Reading a nanobody interface on a DUF6968 protein

The starting design is a nanobody that sits across a strand and neighboring helices of its target, a DUF6968 domain-containing protein from Hyphomicrobiales. Nothing here is measured: all structures and effects on binding are a model's predictions.

Target: MDQPFVSRTFVVGEQEVVCQFQRPVPRDHDYRCDCQIAFPSRKRAFHGFGIDEVQALLHAMQNAHADILVSDEYQNQGLMWLDMRELGLPLAGGLSTEDFLKSLRNSR

Starting nanobody: DVQLVESGGGLVQPGGSLRLSCAASGFTFIIYEMGWFRQAPGKEREFIGAIFPGDQYTYYEVSEKGRFTISRDNSKNTLYLQMNSLRPEDTAVYYCAAGFGYRDDDNPDYWGQGTLVTVSS

Modelled complex:
Amino acid sequence: MDQPFVSRTFVVGEQEVVCQFQRPVPRDHDYRCDCQIAFPSRKRAFHGFGIDEVQALLHAMQNAHADILVSDEYQNQGLMWLDMRELGLPLAGGLSTEDFLKSLRNSR
Amino acid sequence: DVQLVESGGGLVQPGGSLRLSCAASGFTFIIYEMGWFRQAPGKEREFIGAIFPGDQYTYYEVSEKGRFTISRDNSKNTLYLQMNSLRPEDTAVYYCAAGFGYRDDDNPDYWGQGTLVTVSS
Repeated sequence: MDQPFVSRTFVVGEQEVVCQFQRPVPRDHDYRCDCQIAFPSRKRAFHGFGIDEVQALLHAMQNAHADILVSDEYQNQGLMWLDMRELGLPLAGGLSTEDFLKSLRNSR
Repeated sequence: DVQLVESGGGLVQPGGSLRLSCAASGFTFIIYEMGWFRQAPGKEREFIGAIFPGDQYTYYEVSEKGRFTISRDNSKNTLYLQMNSLRPEDTAVYYCAAGFGYRDDDNPDYWGQGTLVTVSS
């Protein structure tokens, strides 16, 4: 992914985690937004889908945010954005980061 | 323990309808993107579609031409697949799945055991 549409860089220790979103592209009946997260030892790729470009991007950001929050880098290694544990991305249903993490801990 | 349990499969005639259910437990249903897959005999597993948690937007990867509808009931922790105008080629084991998006080379975090749908005269 050479030329992302938008991106965000997080920090874990002395390493970076780069999250990149491509410009949403049309499908037959909706839109797809591609996302890539480059963790220190692995890369992950996602899609967001939506009825228009905004919704596709929103869903891609929600999925990327959730994937980062459940990651070992976030849970155990102190991943941050601008020295904050709040990563500045949306979550589904308007959940706060605190409510999402509480729900995740209750997922047993 | 996380469990996804499909039900509602069975034998149905061509042109008929069937509603599959997936009961979820052991995790917080409302934060997960939920989806349906199927695997016909001798074929690779095929993504059907998924539904986002918050706004419940649905999207479909299979060329089903509007015959299938995915929905969820968060108050019952249940995912649904409504299948109409069924054809013999829809015969497959149907699986529900849960995750945070469906990635190019990753699988969903959780899978059900599958329910068999047979479409035959």

Numbering runs sequentially along each chain, not by an antibody scheme. The binder's CDR1 loop meets the target helix carrying S103 and S107, and also reaches target N63. CDR2 spans target F49 on the strand and Q55 and H59 on a helix, while CDR3 covers a patch including target R44, F46 and D67. Each candidate is compared with the parent sequence, the best design so far, and its edits carry forward only if it is superior.

1. What happens with Y57H and Y59D? In CDR2, Y57 hydrogen-bonds to target D30 and lies against F49, G50, I51, Q55 and H59, while binder Y59 rests on F49. Result: predicted binding is greatly reduced. The model cannot place the binder reliably. Losing broad aromatic contact is a plausible cause, though this candidate cannot separate the edits.

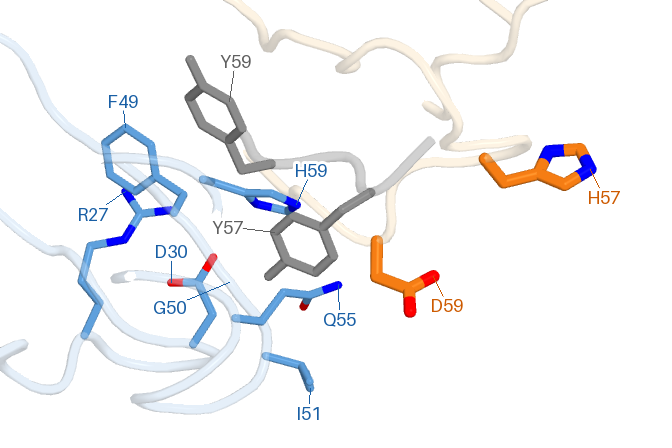
Y57H and Y59D laid onto the parent's pose near target D30, F49 and H59, with old side chains gray, new ones orange and target residues blue. Throughout, dashed lines are the polar contacts of just the one model drawn; the description keeps to bonds found in a majority of the models.

2. How do G54L and R103W fare? G54 in CDR2 grazes target A92 and G93. R103 in CDR3 forms a salt bridge with target D67 and touches F46 and the like-charged R44. Result: the candidate is inferior by the score. L54 settles against target A92, G93 and L95, but W103 keeps only F46. The lost salt bridge may matter, as may binder D55 losing its hydrogen bond to target Q55.

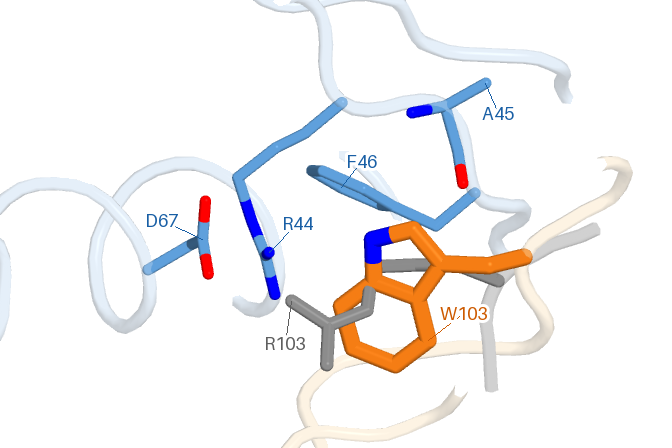
R103W beside target R44, F46 and D67.

3. What does Y57N do? It puts a short amide in place of the ring spanning target D30, F49 and H59. Result: binding is far less likely, by the model. No dependable pose emerges, suggesting that the ring helps seat the whole binder.

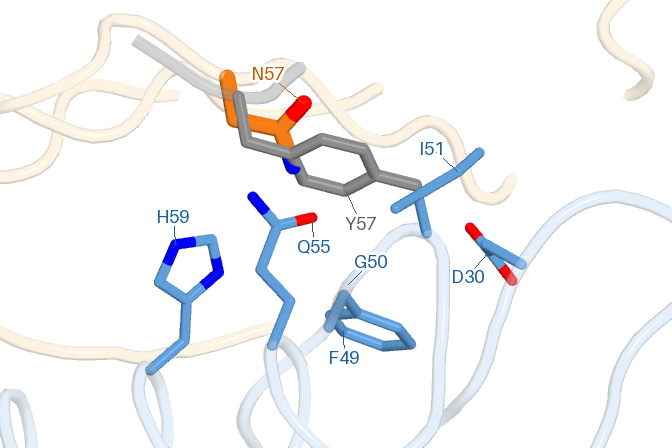
Y57N with target D30, F49 and H59.

4. What about T28A? This CDR1 threonine touches target S103 and hydrogen-bonds to its backbone, while its own backbone bonds to target S107. Result: predicted binding is improved, and T28A joins the parent sequence. Alanine keeps the S103 contact and the S107 bond. The lost hydrogen bond seems dispensable, but the contacts do not explain the gain.

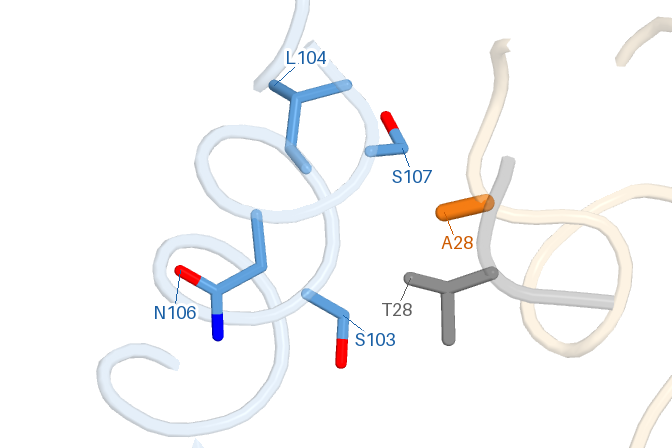
T28A near target S103 and S107.

5. How does CDR3 respond to F100M and G101R? Binder F100 lies against target N63, A66, D67 and V70, and G101 brushes target F46, H47 and N63. Result: predicted binding is reduced. M100 only skims target F46, and R101 sits near target R44. Lost helix packing and repulsion between positive charges could both contribute.

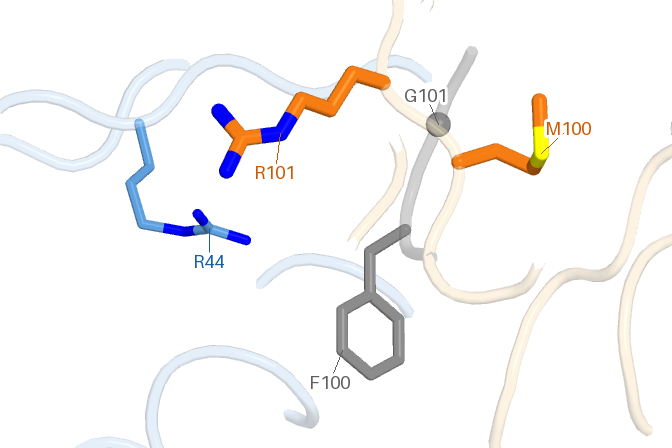
F100M and G101R near target R44, with the old binder laid onto the new pose.

6. What follows from E33Y? The CDR1 glutamate hydrogen-bonds to target N63. Result: by the score, this candidate is far inferior. Y33 finds no stable partner, and binder K65 now touches target H29. The bulky ring may shift the binder as well as costing the bond.

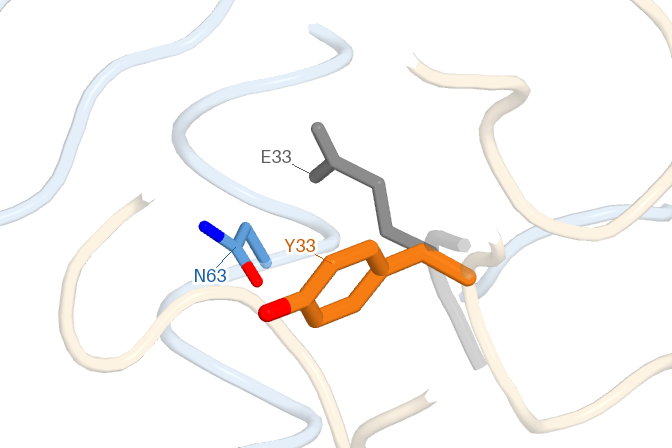
E33Y beside target N63.

7. Where does Y57Q lead? Glutamine replaces the tyrosine that bonds to target D30 and covers F49 through I51, Q55 and H59. Result: the model rates binding less likely. Q57 retains only Q55 and H59. It apparently reaches the helix but cannot cover the strand and loops as the ring does.

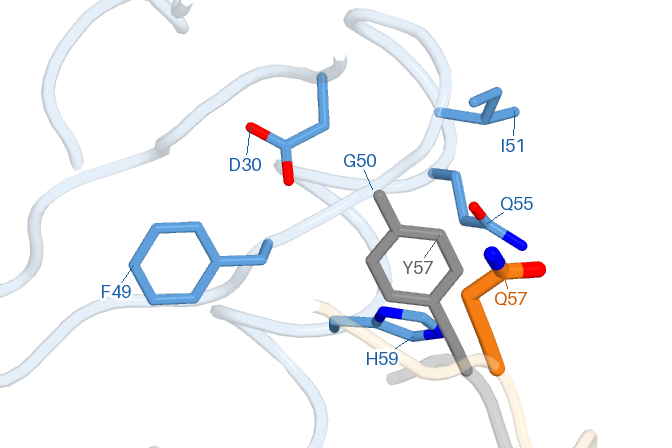
Y57Q with target D30, F49, Q55 and H59.

8. What is the effect of E33S? It shortens the side chain that bonds to target N63. Result: predicted binding is reduced. Serine hardly reaches N63, so a polar group probably needs enough length to serve here.

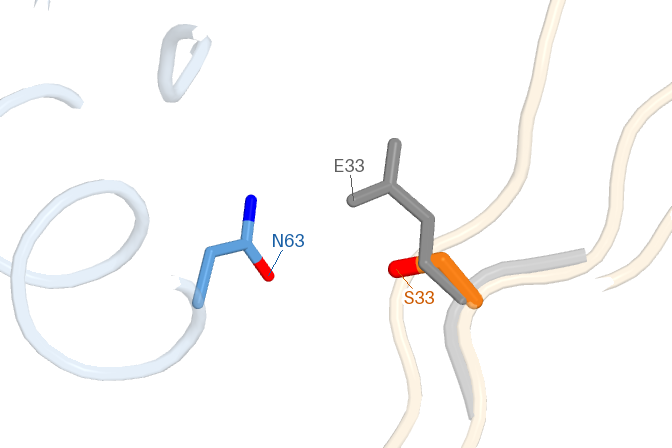
E33S beside target N63.

9. How do G26E, E33S and Y57W behave together? G26 in CDR1 grazes target S107, E33 bonds to target N63, and Y57 covers the patch around target F49. Result: the trio is far inferior by the score. W57 preserves tyrosine's contacts, but E26 has no lasting partner, S33 loses the N63 bond, and binder A28 lets go of target S103 and S107. E33S is unfavorable alone, and the further loss cannot be divided between the other edits.

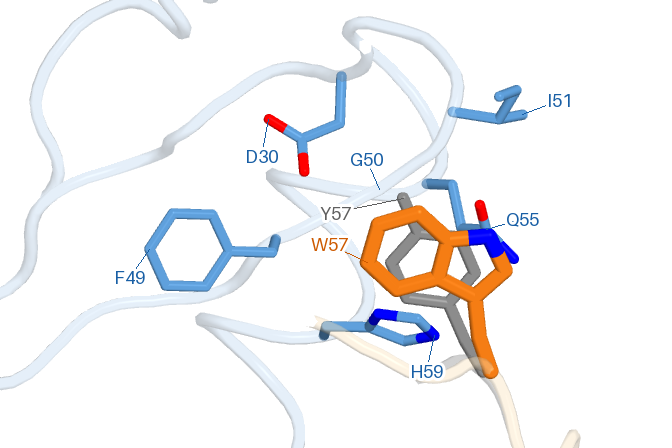
Y57W among target D30, F49, I51 and H59.

10. What do I31L and F52Y bring? I31 in CDR1 touches target F100, and F52 in CDR2 meets target G48 and H59. Result: the candidate is more likely to bind, by the model, and both edits are kept. L31 contacts target F100, S103 and L104. Y52 lies against target F49 and H59 and hydrogen-bonds to the F49 backbone. Better hydrophobic fit, the added hydroxyl or both may be responsible.

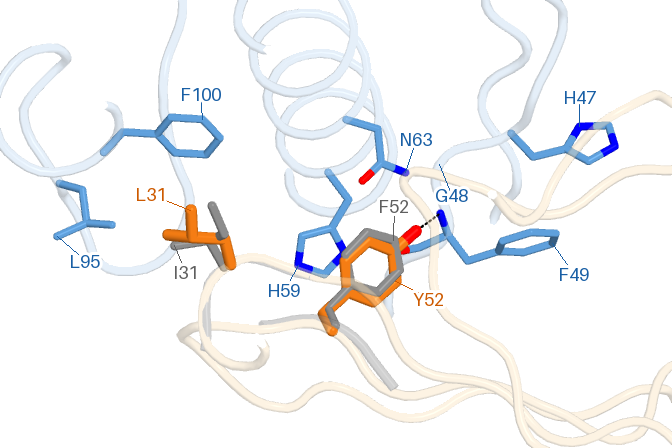
F52Y and I31L with target F49, H59 and F100.

11. What comes of A28N, D55H and Y102L? The backbone of A28 bonds to target S107, D55 in CDR2 bonds to target Q55 and H59, and Y102 in CDR3 brushes target F46 and H47. Result: predicted binding is sharply reduced. The pose is too uncertain to read, so losing aspartate's hydrogen bonds is only one possible cause.

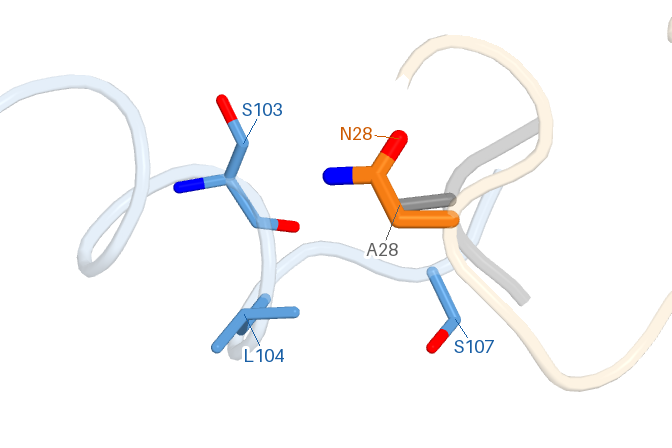
A28N near target S103, L104 and S107.

12. How do Y59H, G101L and Y102F compare? Y59 rests on target F49, while G101 and Y102 lightly touch the region around target F46 and H47. Result: predicted binding is essentially unchanged, and the parent sequence stays. H59 and F102 keep their predecessors' contacts, and L101 meets target R44, F46 and D67. Added contact evidently need not bring a net gain.

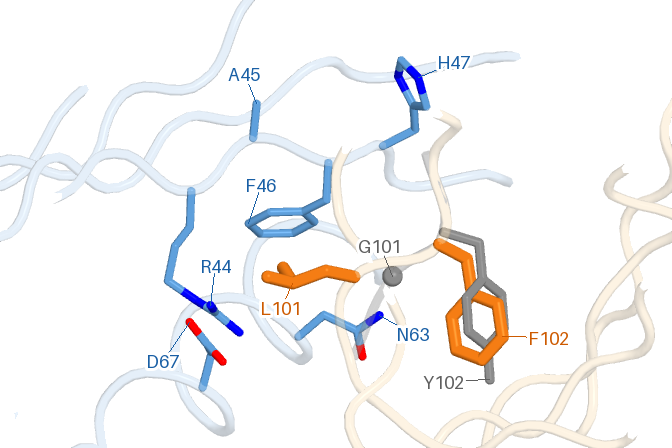
G101L and Y102F near target R44, F46, H47 and D67.

13. What changes with Y102V, R103Y and D105E in CDR3? Y102 skims target F46 and H47, R103 now lies along target A45 through H47, and D105 has no consistent contact. Result: this candidate is superior by the score and becomes the parent sequence. Y103 rests against target H47 and F49, while V102 and E105 make no lasting contact. Binder D104 gains a hydrogen bond to H47, and binder F100 reaches target F100. Tyrosine may suit the strand's rings, though no edit is tested alone.

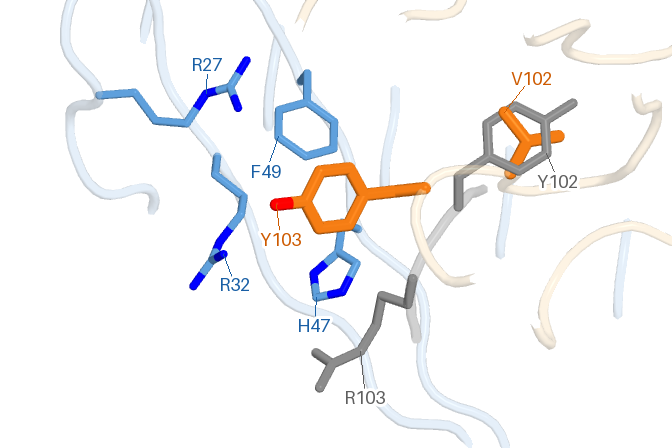
R103Y and Y102V near target H47 and F49, with the old binder laid onto the new pose.

14. What do Y103I and N107G do? Y103 contacts target H47 and F49, and N107, also in CDR3, bonds to the backbone of target A45. Result: predicted binding is reduced. I103 keeps only H47, G107 loses the A45 bond, and binder D104 no longer bonds to H47. Together these losses probably loosen the loop's hold on the strand.

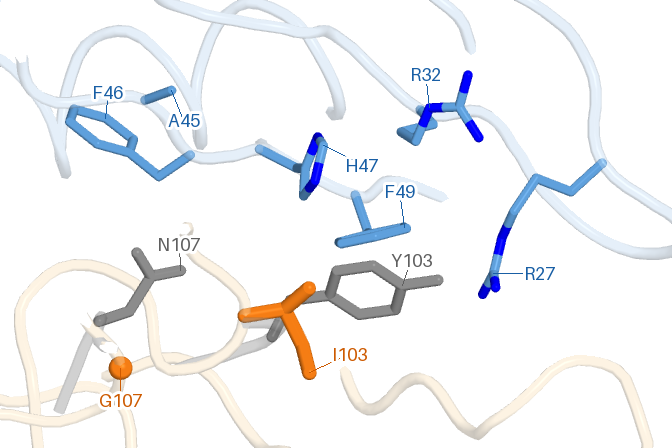
Y103I and N107G with target A45, H47 and F49.

15. How about L31V, D55G and G101F? L31 touches target F100, S103 and L104, D55 bonds to target Q55 and H59, and G101 grazes target N63. Result: the model makes binding much less likely. V31 keeps only target F100, and G55 loses both bonds. Although F101 meets target F46 and H47, binder E33 and D104 also lose their hydrogen bonds. The scattered losses seem to outweigh the new packing.

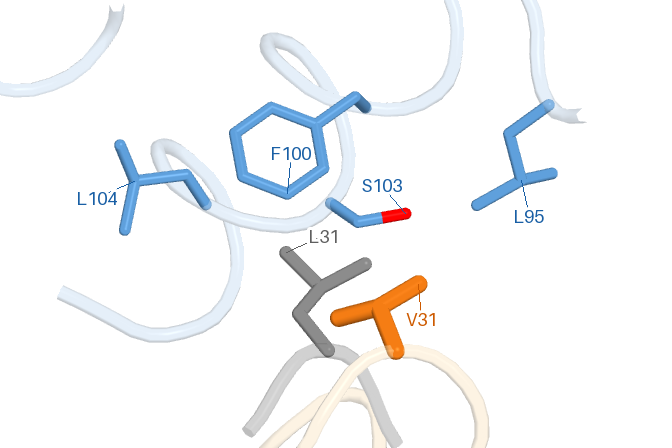
L31V near target F100, S103 and L104.

16. What does D55Y do alone? It replaces the aspartate bonded to target Q55 and H59. Result: the candidate is inferior by the score. Y55 holds no steady contact, suggesting that this polar spot prefers a compact hydrogen-bond acceptor.

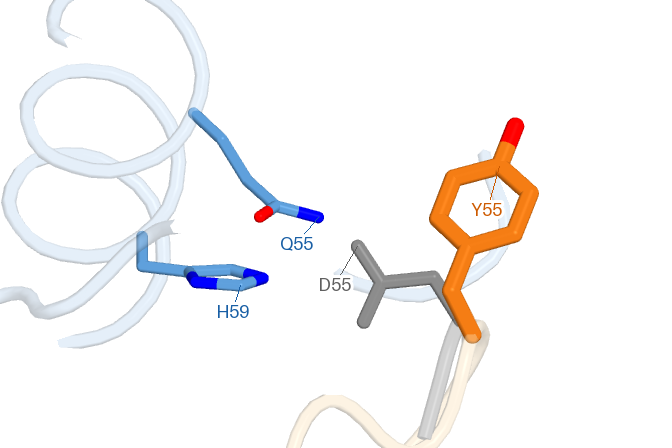
D55Y beside target Q55 and H59.

The best design overall is candidate 13, which carries T28A, I31L, F52Y, Y102V, R103Y and D105E. Its predicted binding is greatly improved over the start, and its interface is modelled with confidence.

Final nanobody: DVQLVESGGGLVQPGGSLRLSCAASGFAFILYEMGWFRQAPGKEREFIGAIYPGDQYTYYEVSEKGRFTISRDNSKNTLYLQMNSLRPEDTAVYYCAAGFGVYDEDNPDYWGQGTLVTVSS

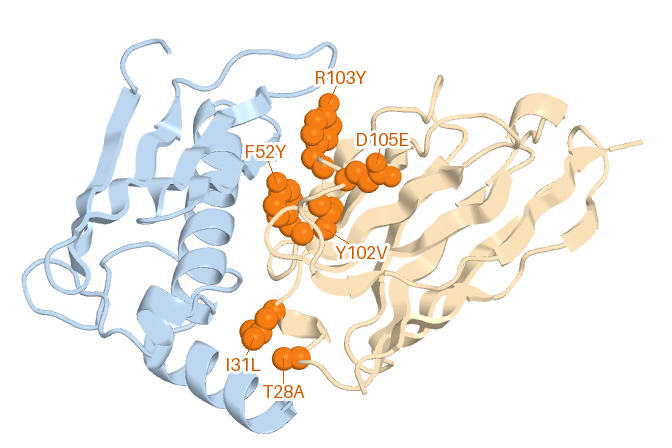
The final complex, with the target pale blue, the binder pale orange and side chains that differ from the start as orange spheres.

The predictions favor a binder that gathers aromatic rings around target F49, using tyrosines at 52, 57, 59 and 103. The evidence is clearest at 57, where either amide alone reduces predicted binding. On the helices, they favor hydrophobic side chains: leucine at 31 against target F100 and L104, and phenylalanine at 100 against target A66 and V70. Alanine is preferred to threonine at 28.

They also favor well-placed polar groups: binder E33 for target N63, D55 for target Q55 and H59, D104 for target H47, and Y52 and N107 for the strand's backbone. Only positions 28, 33, 55 and 57 are tested singly, so the other preferences are less certain. By the model, the things to avoid are shrinking the ring at 57, trading the acids at 33 and 55 for tiny or bulky residues and, more tentatively, placing positive charge near target R44.